User: What chemical problem does a binder face on this DUF5067 domain-containing protein from Bacillota? I am starting from a 91-residue minibinder.

Target: MKKKNIIKTLGIILALTFALTACDDVETVSDTAQEVSDYAEYEKWSLQLKDSFIDEENNSLHINATYTNNSEEPTYAASCFAVRAFQNDKELTESVYLNGEDNLATEVRNGQSVDVIYSFELTDRSEAEVLVGEPTAEQATIGKKVYNLEN

Starting binder: MKEEFIESKEEVAEYLRKRSKNADVTLRRAFKLFVLMALKILGIPDLQNKENKKEIQKLYKKYKEEMEKASSYDEVLELALEFALKVLEIS

Expert: The site is rich in glutamates and largely made of loops, with hydrophobic side chains scattered among the charges. A binder must cover the greasy spots while compensating polar groups for the water they lose. All structures and outcomes here are computed, with binding judged from the scores of predicted complexes rather than measured.

User: The first step is N to R at position 22, in a binder loop. What happens?

Expert: The modelled interaction gets stronger, making this the best design so far. Neither side chain holds a steady target contact, so the gain has no direct explanation. The binder settles differently, and its Y60 gains a hydrogen bond to target E94.

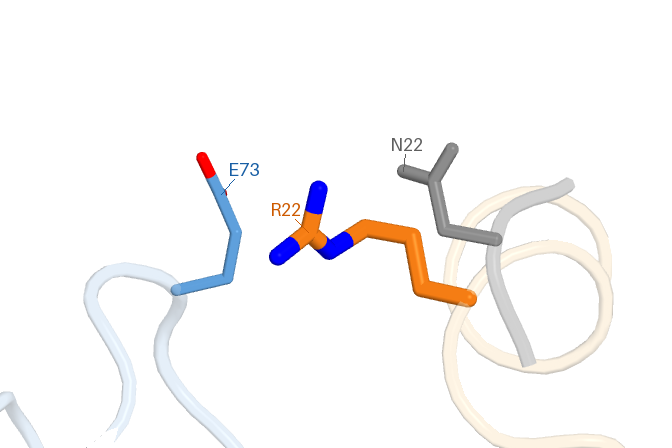
N to R at position 22 near target E73, with the old side chain gray, the new one orange and target residues blue. Each close-up shows one of several predicted models, with close polar atoms joined by dashes; only those that persist from model to model count as bonds in the text.

User: What about Q to N at position 57, in helix 3?

Expert: Predicted binding is weaker, so glutamine stays. Asparagine keeps the hydrogen bond to the backbone of target V96 but loses contact with target L98. Its shorter reach may force a less favorable fit.

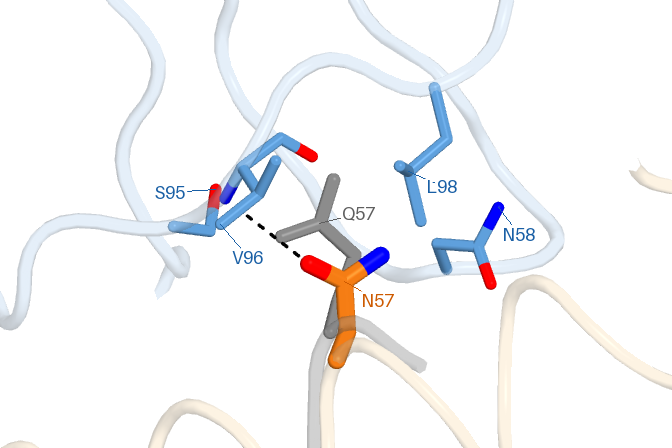
Q to N at position 57 with target S95, V96 and L98, the old binder overlaid on the new pose.

User: And P to T at loop position 45, with K to I at position 54 in helix 3?

Expert: This is a better predicted binder, and both mutations carry forward. Proline had no steady contact, whereas T45 forms a backbone-to-backbone hydrogen bond with target G100 and a hydrogen bond to target E101. Binder L47 also pairs its backbone with target L98. Position 54 only grazes the target before and after. Replacing proline frees a backbone NH and plausibly helps the loops pair, but neither mutation is tested alone.

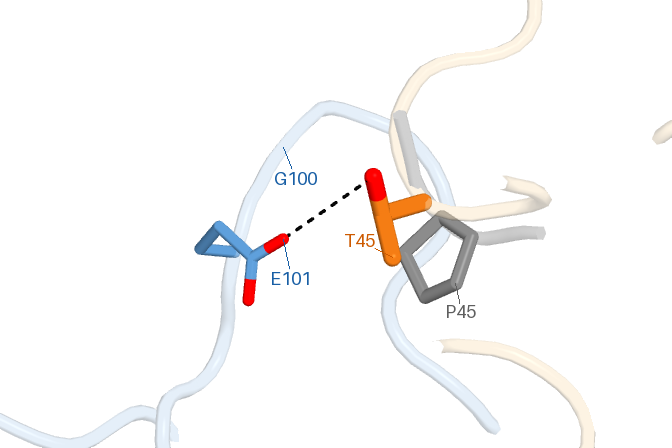
P to T at position 45 with target G100 and E101, the old binder overlaid on the new pose.

User: How does L to V at position 47, in that loop, fare?

Expert: Predicted binding is essentially unchanged, and leucine stays. Both residues rest against target L98 and pair with its backbone, suggesting that a smaller aliphatic side chain suffices.

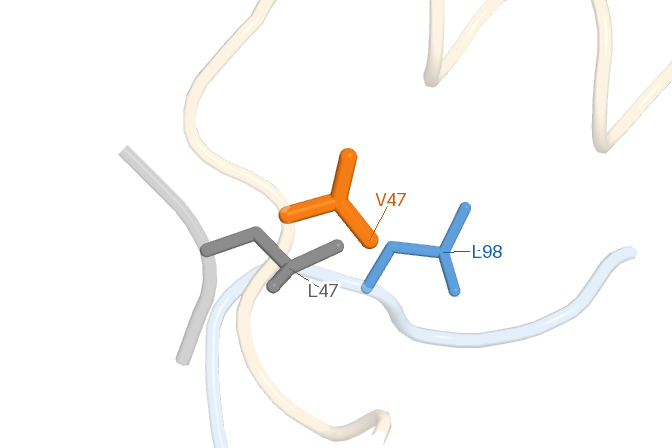
L to V at position 47 beside target L98.

User: What comes of K to A at position 9 in helix 1, with R to T at 29 and L to A at 36 in helix 2?

Expert: The variant is superior by the score and becomes the best design so far. Position 9 has no steady contact either way. R29 touched target A82 and formed a salt bridge with target E138, while T29 nestles against target S79 and P135, hydrogen bonding to the latter's backbone. A36 retains little of leucine's contact with target L104.

The binder repositions, its T26 pairing backbones with target P135 and its R22 forming a salt bridge with target E43. Smaller side chains may let helix 2 seat better, though the credit belongs to the set.

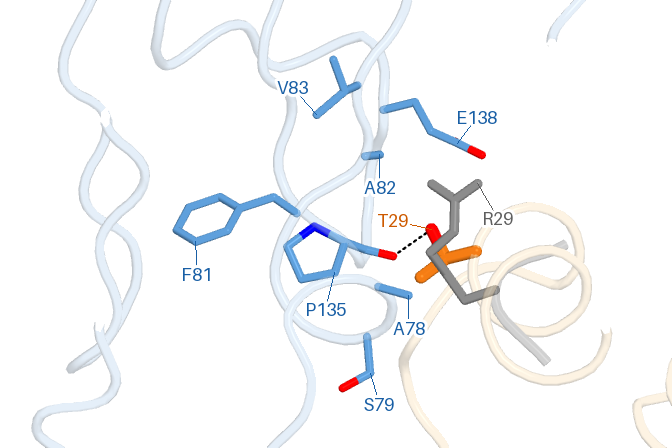
R to T at position 29 among target residues including S79, A82, P135 and E138.

User: What does Q to E at position 57 do?

Expert: It gives a poorer predicted binder and is dropped. Glutamine now hydrogen bonds to the backbone of target E94 and V96, while glutamate only brushes this stretch. The likely cause is that a carboxylate cannot donate to backbone carbonyls and adds negative charge beside an acidic surface.

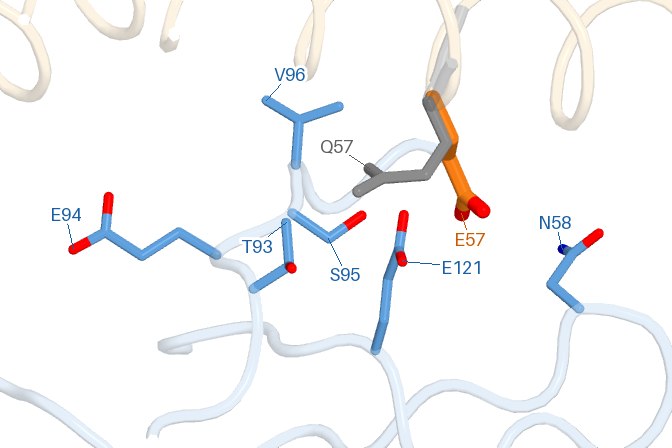
Q to E at position 57 with target E94, S95 and V96.

User: Suppose helix 2 takes K to Y at position 32 and M to R at 37?

Expert: The modelled interaction gets much weaker, and neither is kept. Y32 reaches target N99, D102 and L104 but gives up lysine's salt bridge with target E94. R37 hydrogen bonds to target Y76, replacing methionine's packing against target Y76 and A105. Binder T26 also loses its backbone bond. The new contacts apparently cannot repay these losses, though the blame cannot be divided.

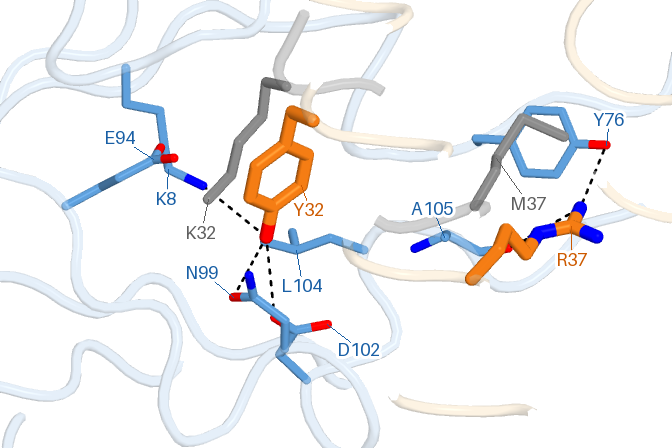
K to Y at position 32 and M to R at 37, with target Y76, E94, D102 and A105.

User: And K to P at position 40 in helix 2, with D to N at loop position 46?

Expert: The pair is inferior by the score and is set aside. Proline loses lysine's salt bridge with target E101 and contact with target A105, and could distort the helix. N46 still touches target N99 but, unlike aspartate, misses G100. Either mutation could contribute.

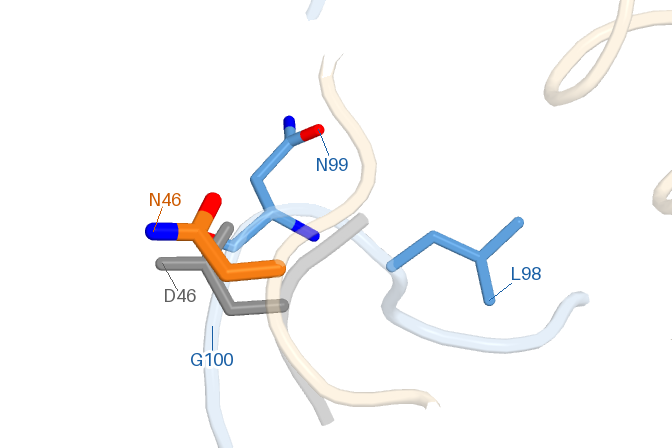
D to N at position 46 with target N99 and G100, the old binder overlaid on the new pose.

User: What about V to M at loop position 25?

Expert: Predicted binding holds about level, so valine remains. Methionine trades contact with target P135 for target S79, apparently an even exchange.

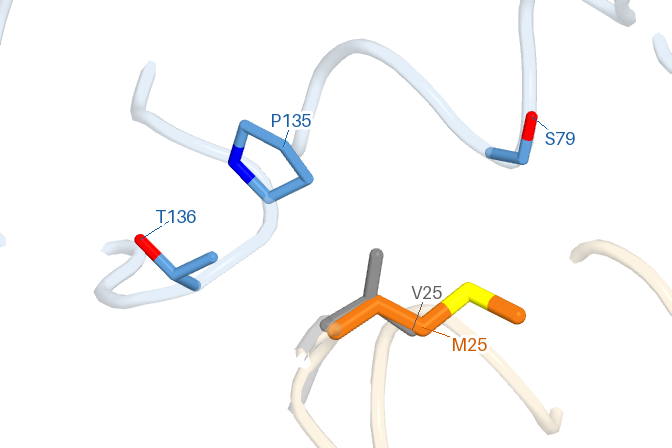
V to M at position 25 with target S79 and P135, the old binder overlaid on the new pose.

User: How about D to Y at position 46?

Expert: Predicted binding is far weaker, and aspartate stays. It lies against target N99 and G100, where an aromatic ring may not fit. That is conjecture, since the variant cannot be reliably placed on the target.

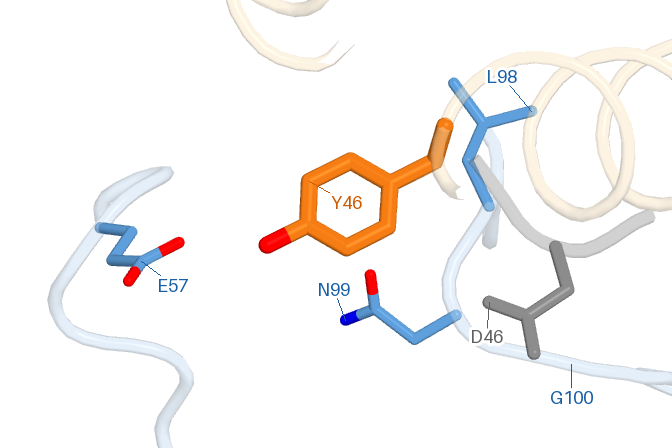
D to Y at position 46 near target N99 and G100, the variant overlaid on the earlier design's pose.

User: What follows from Y to D at position 15 and R to Q at 19, both in helix 1, plus A to M at 36?

Expert: This is a much poorer predicted binder, so all are discarded. D15 loses tyrosine's hydrogen bond to target Y76, and Q19 loses arginine's salt bridge with target E107. M36 reaches target V96, while binder T26 loses its hydrogen bonds to target P135 and E138. Loosening helix 1 and crowding helix 2 are both plausible causes.

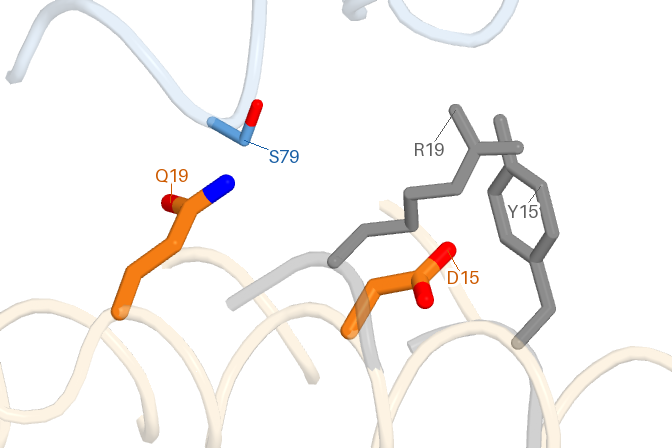
R to Q at position 19 and Y to D at 15 with target S79, the old binder overlaid on the new pose.

User: And A to F at loop position 23, M to L at 37 and I to K at 54?

Expert: The set is far inferior by the score and is not kept. Position 23 has no steady contact and position 54 stays marginal. L37 keeps target A105 but loses target Y76, and binder R22 loses its salt bridge. Methionine's reach may matter, though these contacts do not fully explain so large a drop.

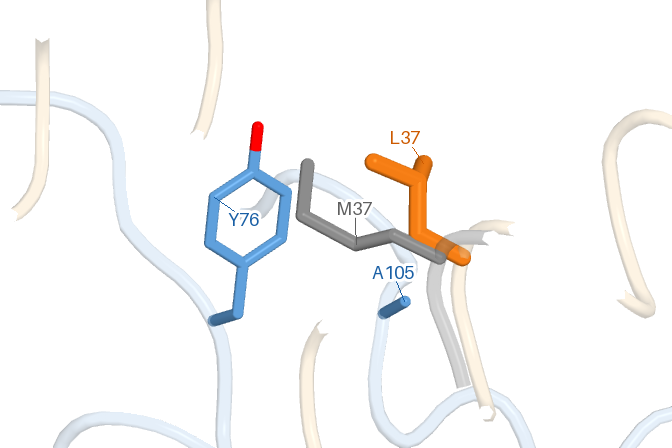
M to L at position 37 with target Y76 and A105.

User: What does T to Y at position 45 give?

Expert: The modelled interaction gets weaker, so threonine stays. Tyrosine lies against target G100 and E101, but the backbone bond to G100 disappears. It has a backbone NH too, so its bulk probably disturbs the pairing.

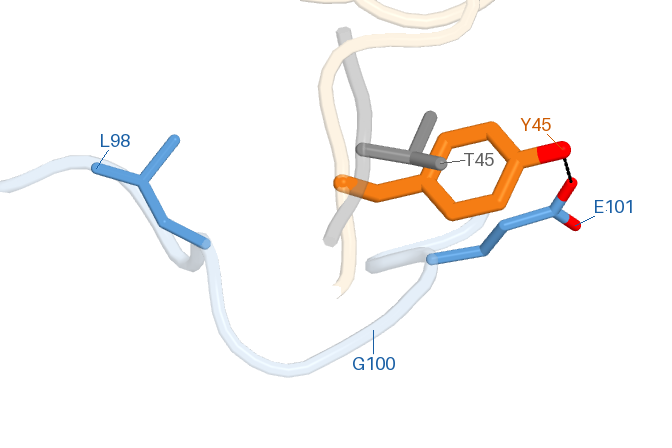
T to Y at position 45 with target L98, G100 and E101.

User: And T to S at loop position 26?

Expert: The two are comparable by the score, and threonine is retained. Serine preserves the backbone pairing with target P135 and swaps a hydrogen bond to target E138 for another to the P135 backbone. Either small hydroxyl side chain seems adequate.

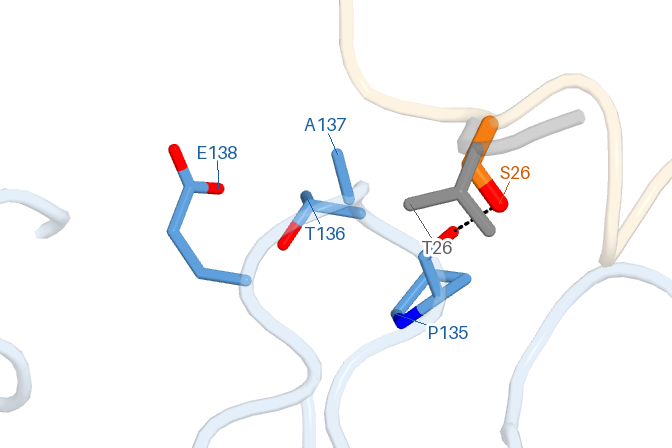
T to S at position 26 with target P135, T136, A137 and E138.

User: What if V to M at position 25 comes with K to E at 50, in helix 3?

Expert: Predicted binding hardly moves, and the best design so far stands. M25 again exchanges target P135 for S79. E50 touches target E57 as lysine did, despite the like charges. Since M25 alone made little difference, position 50 appears tolerant.

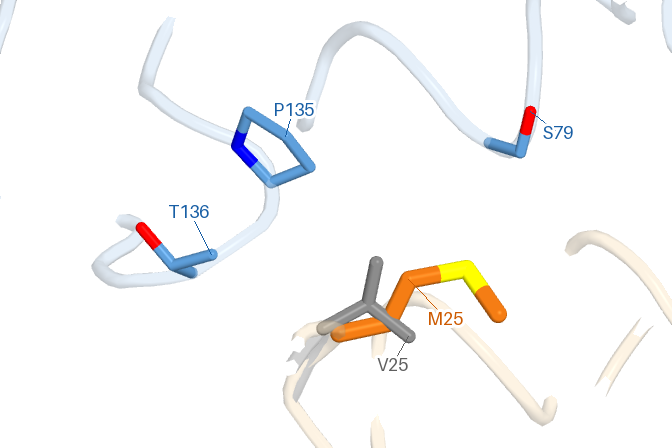
V to M at position 25 with target S79, P135 and T136.

User: How does K to F at position 53, in helix 3, turn out?

Expert: It is a poorer predicted binder, so lysine remains. Lysine lies along target L98 and hydrogen bonds to target N99, whereas the ring contacts target N58, V96 and Y97. The binder moves, losing its K40 salt bridge and T45 backbone bond, which probably outweighs the new packing.

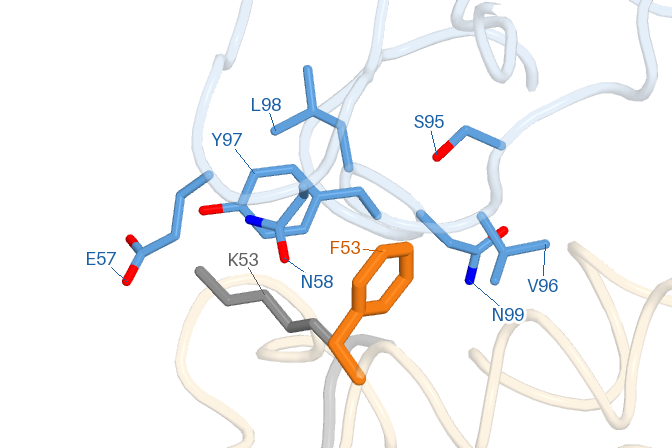
K to F at position 53 with target N58, V96, Y97, L98 and N99.

User: What about D to K at loop position 24, T to S at 26 and I to K at 54?

Expert: Predicted binding is weaker, and none carries forward. K24 only skims the target where aspartate rested against target T136. S26 keeps its backbone pairing, and K54 remains peripheral. Serine alone was tolerated, so suspicion falls on the lysines, without separating them.

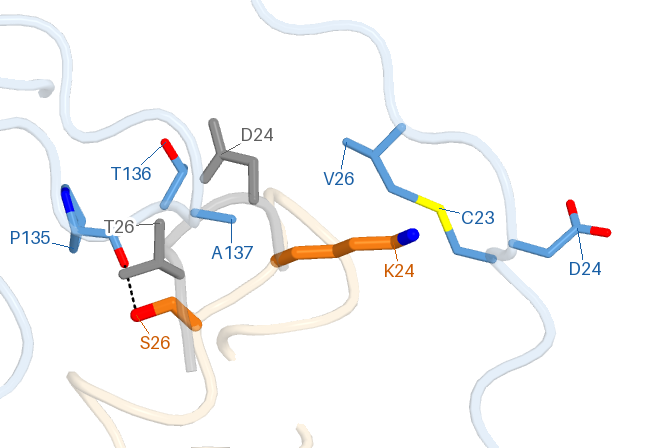
T to S at position 26 and D to K at 24 with target D24, P135 and T136, the old binder overlaid on the new pose.

User: And V to Y at position 25, with Y to M at 60 in helix 3?

Expert: The modelled interaction gets far weaker, and both are dropped. V25 touched target P135, while Y60 covered target E94, S95 and V96 and hydrogen bonded to E94. Losing that ring and hydroxyl could be costly, as could bulk at 25, but the predicted arrangement is too uncertain to tell.

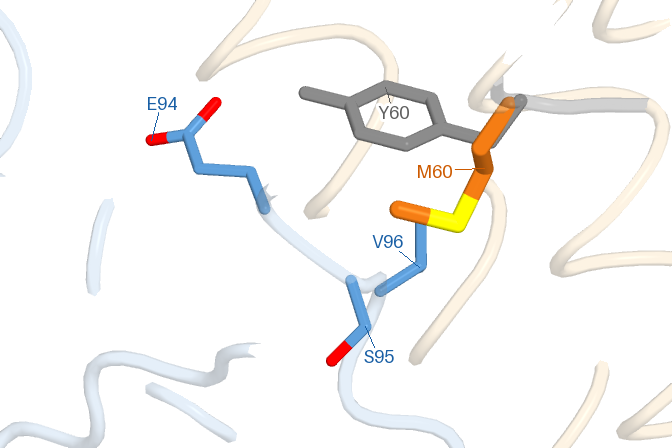
Y to M at position 60 with target E94, S95 and V96, the variant overlaid on the earlier design's pose.

User: Which design is best overall?

Expert: The one from step five, carrying A9, R22, T29, A36, T45 and I54. It is a far better predicted binder than the start, with a confidently modelled interface.

Final binder: MKEEFIESAEEVAEYLRKRSKRADVTLRTAFKLFVAMALKILGITDLQNKENKIEIQKLYKKYKEEMEKASSYDEVLELALEFALKVLEIS

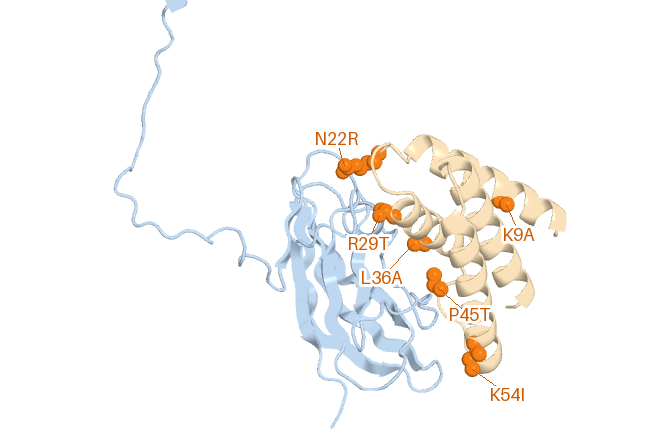
The whole final complex, target pale blue and binder pale orange, with side chains that differ from the start as orange spheres.

User: So what does this target want from a binder?

Expert: The predictions favor pairing with its exposed backbone, through binder T26 at target P135 and binder T45 and L47 at target G100 and L98. They favor compact side chains at binder positions 26, 45 and 46, an aliphatic one at 47, glutamine's long amide at 57 and lysine at 53.

On evidence from combined mutations, they also favor small residues at binder positions 29 and 36, methionine at 37, tyrosines at 15 and 60, and positive charges at 19, 32 and 40 facing target E107, E94 and E101. Binder positions 25 and 50 allow some variation. The changes to avoid are aromatic rings at 45, 46 or 53, a shorter or acidic residue at 57, and new packing that costs the backbone hydrogen bonds.